The target is a PadR family transcriptional regulator from a Candidatus Bathyarchaeota archaeon, or possibly one domain of it.

Target sequence: MSGEERLVKATIRGLSRAIILWLLLGEGMSGYKLTKEMRRITGQPYTPGVIYPLLYELEEKRLIIGEWMQKGRRKLKHYSITDEGRKVLNNIRGALEKPIKDLLMDLIE

Starting binder, a 120-residue nanobody: QVQLVESGGGLVQAGGSLRLSCAASGSISNILFMGWYRQAPGKQREVVATSFRTGITLYADSVKGRFTISRDNDKNTVDLQMNNLKPEDTADYYCRAFTYDGSGNPLDYWGQGTQVTVSS

This is the structural model for those sequences.
């Protein structure tokens, strides 16, 4: 991976925690499903090695809760957002709204 | 005060189709996502599909390819087109809408539900 590719990837990945909280706002899910949806929605090559450290951080901060659930014959750790996670997501939304949103729109369009 | 009203449930034979509709009554702006959830007898409520304001959608694996969620931001409605229905799709289906109020408090709205029964 080139230095330019690393810079582009890091820039996009800076939003990963916010996107994780946003997706979990609509649906609790396993880390496996979350990794798959993050790849699909962002077009970025998210891996479990990238996603699970973020989940551990968010869980340690009590922004999400992980619970083991029986799914058929196996166990899955199922993550859901907490009330504090919803508040933090709103704070992130507010921080991005002005002026970062406008600057990004100028850059992209 | 916002209320969500579901419609379109009913009895259908396996392989058939139904379309659920949900409309938000009252004045509500900046709905961040709307979605459909279901609860079968003896089971916990599960997500079926969600639609974000930007058109990004999420589907439960069990309905992917058979169900299509669509949202009209102008009318604050969300529909669920359910094709190739199976007996395991039998459940009460609930509409959900999520927003933040002007002070940043999360606001969740749920409908009363509409019953879908799929006979074999």
């Amino acid at each position: 991976m080139s230095g330019e590719e690393r810079l582009v990837k890091a820039t996009i990945r800076g939003l990963s925690r916010a996107i994780i909280l946003w997706l979990l706002l609509g649906e609790g899910m396993s880390g496996y499903k979350l990794t798959k949806e993050m790849r699909r929605i962002t077009g970025q090559p998210y891996t479990p090695g990238v996603i699970y450290p973020l989940l551990y951080e968010l869980e340690e901060k009590r922004l999400i809760i992980g619970e083991w659930m029986q799914k058929g014959r196996r166990k899955l750790k199922h993550y859901s957002i907490t009330d504090e996670g919803r508040k933090v997501l709103n704070n992130i939304r507010g921080a991005l709204e002005k002026p970062i949103k406008d600057l990004l729109m100028d850059l992209i369009e | 005060q916002v209320q969500l009203v579901e419609s379109g449930g009913g009895l259908v034979q396996a392989g058939g189709s139904l379309r659920l509709s949900c409309a938000a009554s009252g004045s509500i702006s900046n709905i961040l996502f709307m979605g459909w959830y279901r609860q079968a007898p003896g089971k916990q409520r599960e997500v079926v599909a969600t639609s974000f304001r930007t058109g990004i959608t999420l589907y439960a694996d069990s309905v992917k390819g058979r169900f299509t969620i669509s949202r009209d931001n102008d009318k604050n409605t969300v529909d669920l087109q359910m094709n190739n229905l199976k007996p395991e799709d039998t459940a009460d289906y609930y509409c959900r809408a999520f927003t933040y109020d002007g002070s940043g408090n999360p606001l969740d709205y749920w409908g009363q539900g509409t019953q879908v029964t799929v006979s074999s």

The site is mostly helical. It includes target Trp22, Leu23, Leu25 and Gly26, the loop residues Glu27 and Met29, and side chains from Lys33 to Ile41 and from Arg86 to Arg93. Numbering is sequential along each chain and follows no antibody scheme.

Nothing here is measured: structures and outcomes alike are computed. Each trial edits the best design so far, called the reference.

Q: After F52Y in CDR2 and R96W in CDR3, does the binder hold the target more or less avidly?

A: More avidly, the prediction says. Binder Tyr52 keeps the contacts with target Trp22 and Leu23 and adds hydrogen bonds to their backbone and that of Gly26. Binder Trp96 rests on target Gly26, whereas arginine bonds to the Leu25 backbone. This trial cannot separate the two edits, and both enter the reference.

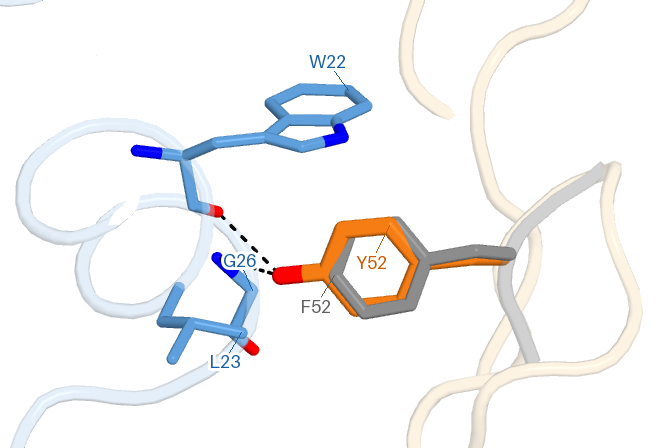
F52Y beside target Trp22, Leu23 and Gly26, with the old side chain gray, the new one orange and target residues blue. The close-ups each come from a single predicted structure, whose polar contacts are dashed; only those that persist from model to model count as bonds in the text.

Q: What is your estimate: does Y59V in CDR2 strengthen, weaken or preserve binding?

A: It strengthens binding, by this estimate, and is kept. Tyrosine and valine both reach target Lys33 through a backbone hydrogen bond, so the contacts do not explain the gain.

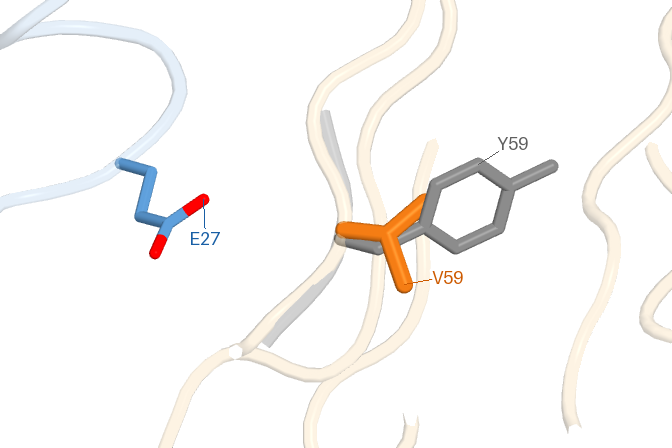
Y59V near target Glu27.

Q: Would one expect L32F in CDR1, together with I56K in CDR2, to bind less well than the reference?

A: Yes, much weaker binding is expected. Binder Phe32 still meets target Trp22 and also reaches Arg93, which binder Tyr100 no longer touches. Lys56 gives up isoleucine's hydrophobic contact with target Ile41. Either edit could be responsible, and neither is kept.

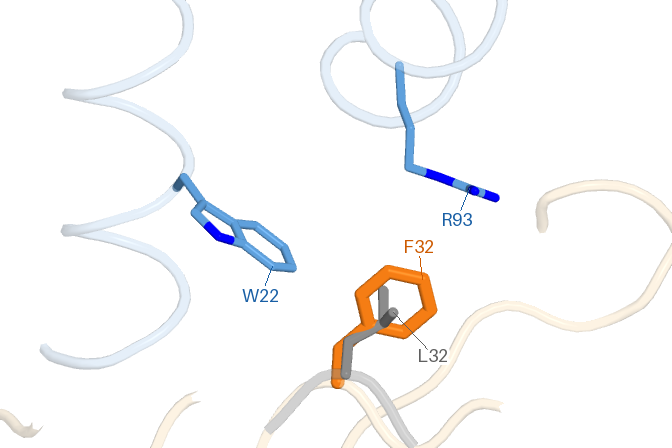
L32F with target Trp22 and Arg93.

Q: After T57L in CDR2, is binding more or less avid?

A: Far less avid, as modelled, so threonine stays. Binder Thr57 bonds to target Arg40 through its backbone, which leucine could also offer. The variant cannot be placed reliably on the target, leaving the cause unclear.

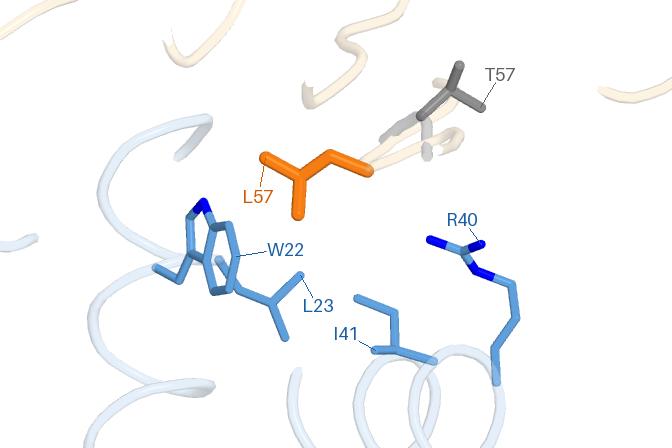
T57L with target Trp22, Leu23, Arg40 and Ile41.

Q: Would you estimate that Y52F, a return to the starting residue, strengthens, weakens or preserves binding?

A: Strengthens, by this estimate, and it joins the reference. Without the hydroxyl, binder residue 52 loses its hydrogen bond to the target Trp22 backbone but lies against both Trp22 and Leu23 again. This patch seems to prefer a nonpolar ring, which suggests that R96W drove the first trial's gain.

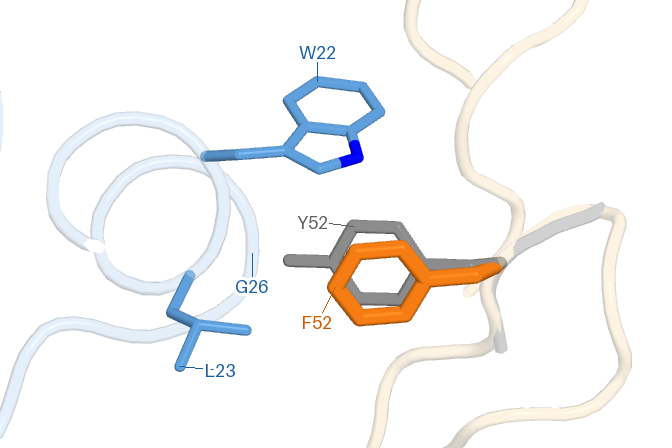
Y52F beside target Trp22, Leu23 and Gly26.

Q: Would one anticipate weaker binding with D108R in CDR3?

A: Yes, far weaker binding is predicted, and the edit is dropped. Binder Asp108 forms a salt bridge with target Arg86. The variant has no dependable bound structure, but replacing an attraction with two like charges is a plausible cause.

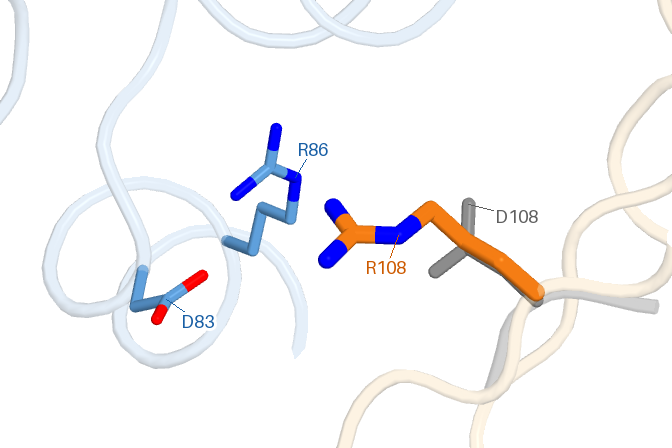
D108R near target Asp83 and Arg86.

Q: With Y100H in CDR3, does the nanobody bind more or less avidly?

A: Much less avidly, by prediction. Binder Tyr100 spans target Arg86, Asn90 and Arg93 and hydrogen-bonds to the Arg86 backbone. Histidine bonds to Asn90 and touches Arg93 but loses Arg86, probably because it is shorter. New polar contacts elsewhere do not make up the difference, and tyrosine stays.

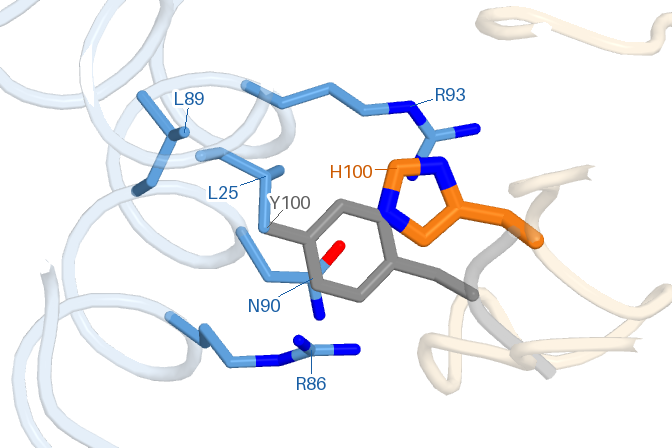
Y100H among target Arg86, Asn90 and Arg93.

Q: By your estimate, does F33L in CDR1 strengthen, weaken or preserve binding?

A: It strengthens predicted binding and is carried forward. Binder Leu33 retains target Trp22 and Leu25 while releasing Gly26, and binder Phe98 trades its contact with target Arg86 for one with Trp22. The smaller side chain may let these hydrophobic groups settle together more closely.

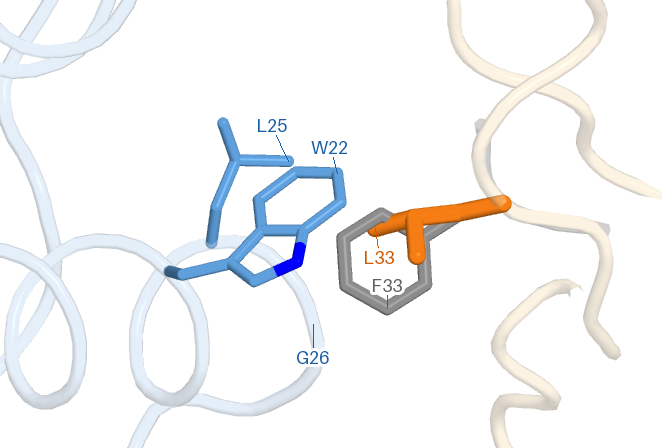
F33L beside target Trp22, Leu25 and Gly26.

Q: Should the T57Y variant bind less well than the reference?

A: No, comparable binding is predicted, and the reference stands. The backbone bond to target Arg40 survives, although the salt bridge from binder Lys64 to target Glu37 is lost. Since tyrosine fits, size alone is unlikely to explain the earlier result with leucine.

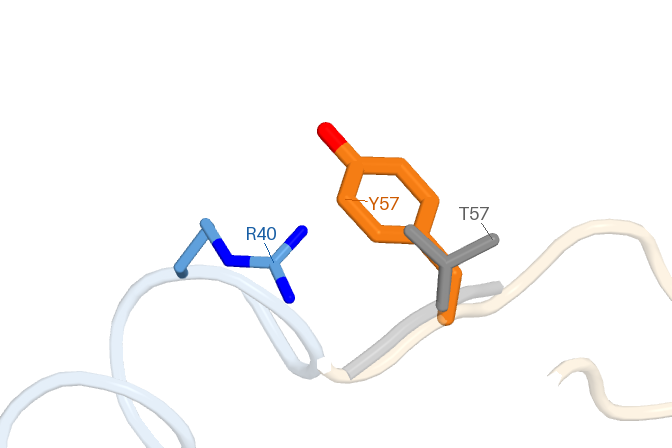
T57Y next to target Arg40.

Q: After L58A in CDR2, is the target held more or less avidly?

A: Far less avidly, as computed, so leucine stays. Binder Leu58 touches target Leu23, Gly26, Glu27, Met29 and Glu37, whereas alanine only grazes Glu27. The short side chain probably leaves a gap in the interface. The salt bridge from binder Lys64 also disappears, but T57Y tolerates that loss.

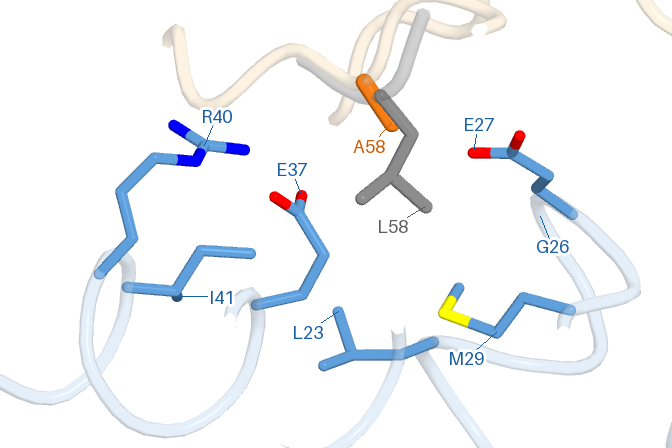
L58A among target Leu23, Gly26, Glu27, Met29 and Glu37.

Q: Is P106A in CDR3 likely to strengthen, weaken or preserve binding?

A: Preserve it, by this estimate. Alanine leans on target Arg86 as proline does, so the proline ring appears dispensable. With no gain, the reference is unchanged.

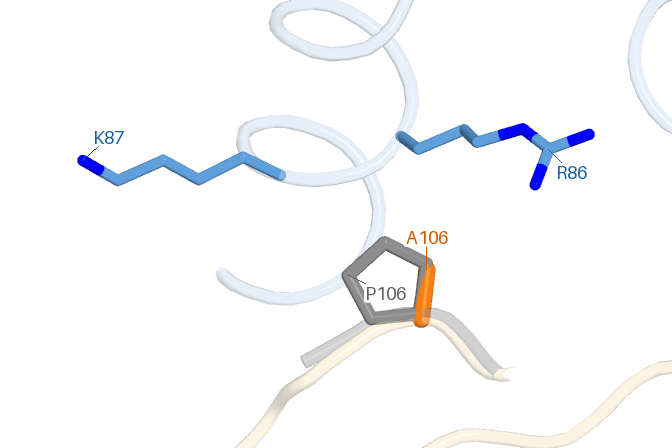
P106A near target Arg86 and Lys87.

Q: Would one expect P106L to bind less well than the reference?

A: Yes, weaker binding is expected, and proline stays. Leucine meets target Asn90 instead of Arg86. Binder Tyr100 loses both its hydrogen bond and its packing with target Arg86, and binder Trp96 leaves target Leu25. Given that alanine is tolerated, the extra bulk probably disturbs the neighboring CDR3 contacts.

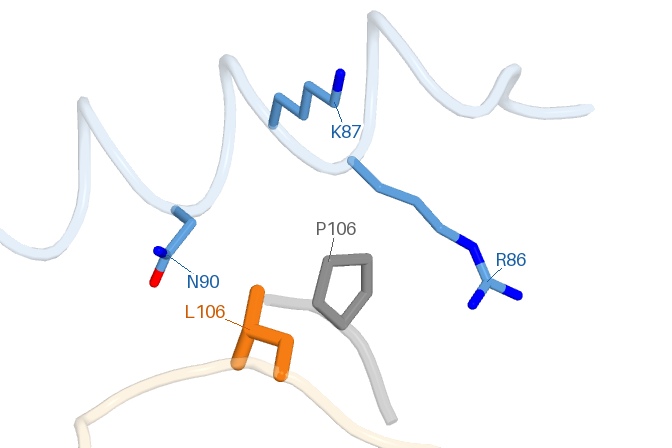
P106L with target Arg86, Lys87 and Asn90.

Q: After L33F and L58I together, is binding more or less avid?

A: Much less avid, in the prediction, and neither edit is kept. Restoring binder Phe33 brings back its contact with target Gly26, while binder Phe98 loses target Trp22. Binder Ile58 retains target Glu27 and Met29 and gains Ile41, but gives up Leu23, Gly26 and Glu37. This trial alone cannot apportion the loss.

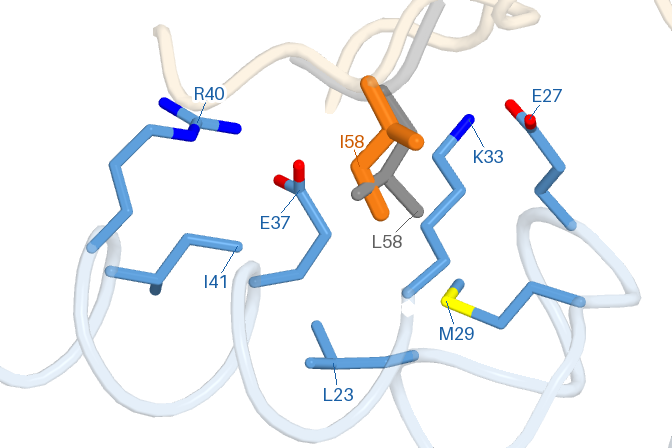
L58I, from the double edit, with target Leu23, Glu27, Met29 and Ile41.

Q: What is your estimate for L58I alone: stronger, weaker or preserved binding?

A: Weaker, by this estimate, so it is dropped. Isoleucine touches target Leu23, Glu27 and Met29 but misses Gly26 and Glu37. It matches leucine in size but branches nearer the backbone, so shape seems to matter here. The larger loss in the previous trial suggests that L33F adds its own cost.

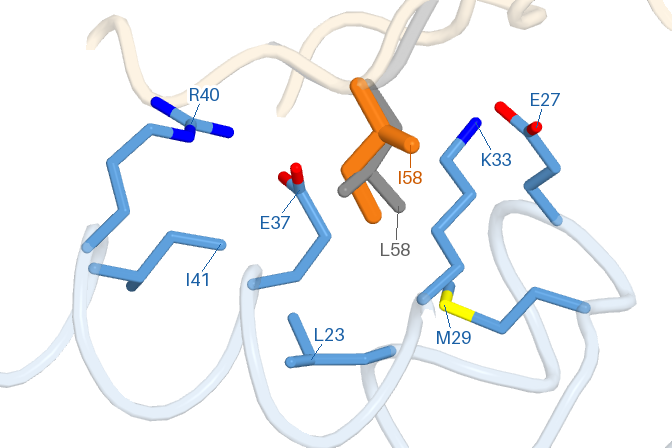
L58I alone with target Leu23, Glu27, Met29 and Glu37.

Q: Would one anticipate V59I to bind less well than the reference?

A: No, similar binding is expected, and valine stays. The backbone bond to target Lys33 persists, and the extra carbon finds no new contact.

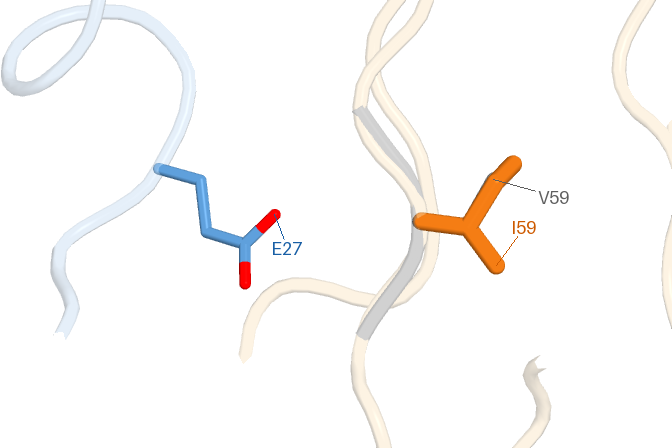
V59I near target Glu27.

Q: After T50E in CDR2 and Y100Q in CDR3, does the nanobody bind more or less avidly?

A: Far less avidly, as modelled, and both are discarded. In the reference, binder Thr50 sits against target Gly26 and bonds to its backbone, while binder Tyr100 lies along the target's Arg86 helix. Glutamate may be too long and charged for the first spot, and glutamine lacks a broad ring for the second. With no trustworthy placement for the variant, both explanations remain guesses.

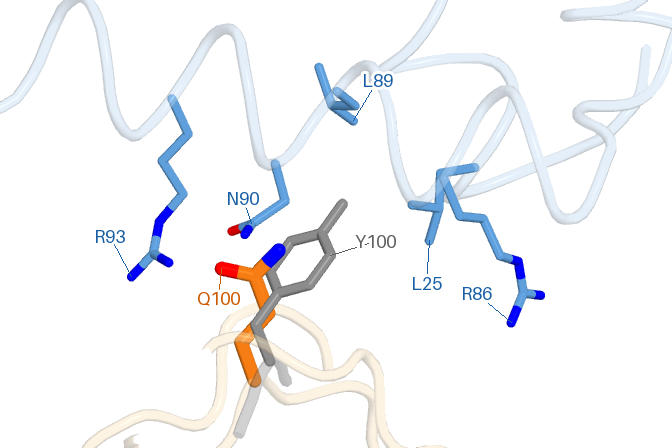
Y100Q, laid onto the earlier design's pose, with target Arg86, Asn90 and Arg93.

Q: Would you estimate that I56T strengthens, weakens or preserves binding?

A: Preserves it, by this estimate, leaving the reference as it is. Threonine is branched like isoleucine and maintains the contact with target Ile41 that lysine loses in the earlier double edit.

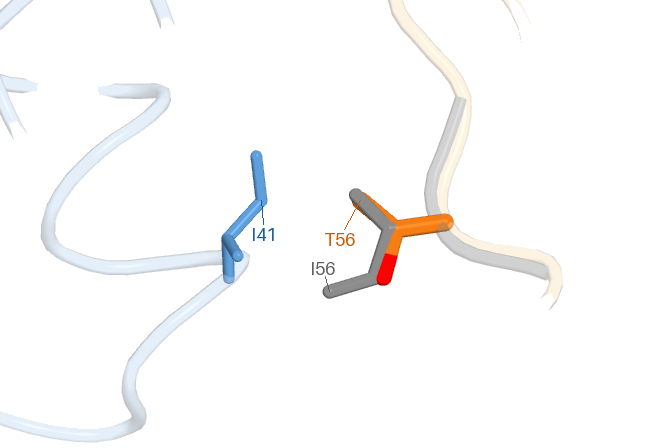
I56T beside target Ile41.

The best design carries F33L, Y59V and R96W. It is predicted to bind far better than the starting nanobody, and its interface is modelled with confidence.

Final sequence: QVQLVESGGGLVQAGGSLRLSCAASGSISNILLMGWYRQAPGKQREVVATSFRTGITLVADSVKGRFTISRDNDKNTVDLQMNNLKPEDTADYYCWAFTYDGSGNPLDYWGQGTQVTVSS

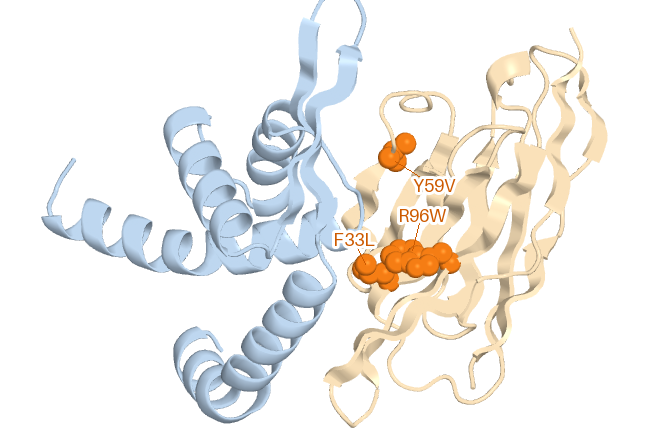
The final complex, with the target pale blue, the binder pale orange and the side chains changed by F33L, Y59V and R96W as orange spheres.

The predictions favor a binder that covers target Trp22, Leu23 and Leu25 with well-fitted hydrophobic side chains: leucine at 33, phenylalanine at 52 and probably tryptophan at 96, alongside Leu32 and Phe98. Binder position 58 is best as leucine, reaching from target Leu23 across the loop to Glu37. Against target Arg86 and its helix, the predictions favor tyrosine at 100, the negative charge of Asp108 and a compact proline or alanine at 106.

Binder positions 57 and 59 bond through their backbones, yet their side chains still matter: threonine or tyrosine suits 57, and valine or isoleucine suits 59. Position 56 accepts isoleucine or threonine. The predictions argue against shortening or rebranching Leu58, a hydroxyl on Phe52, phenylalanine at 33, histidine at 100, arginine at 108, and leucine at 57 or 106.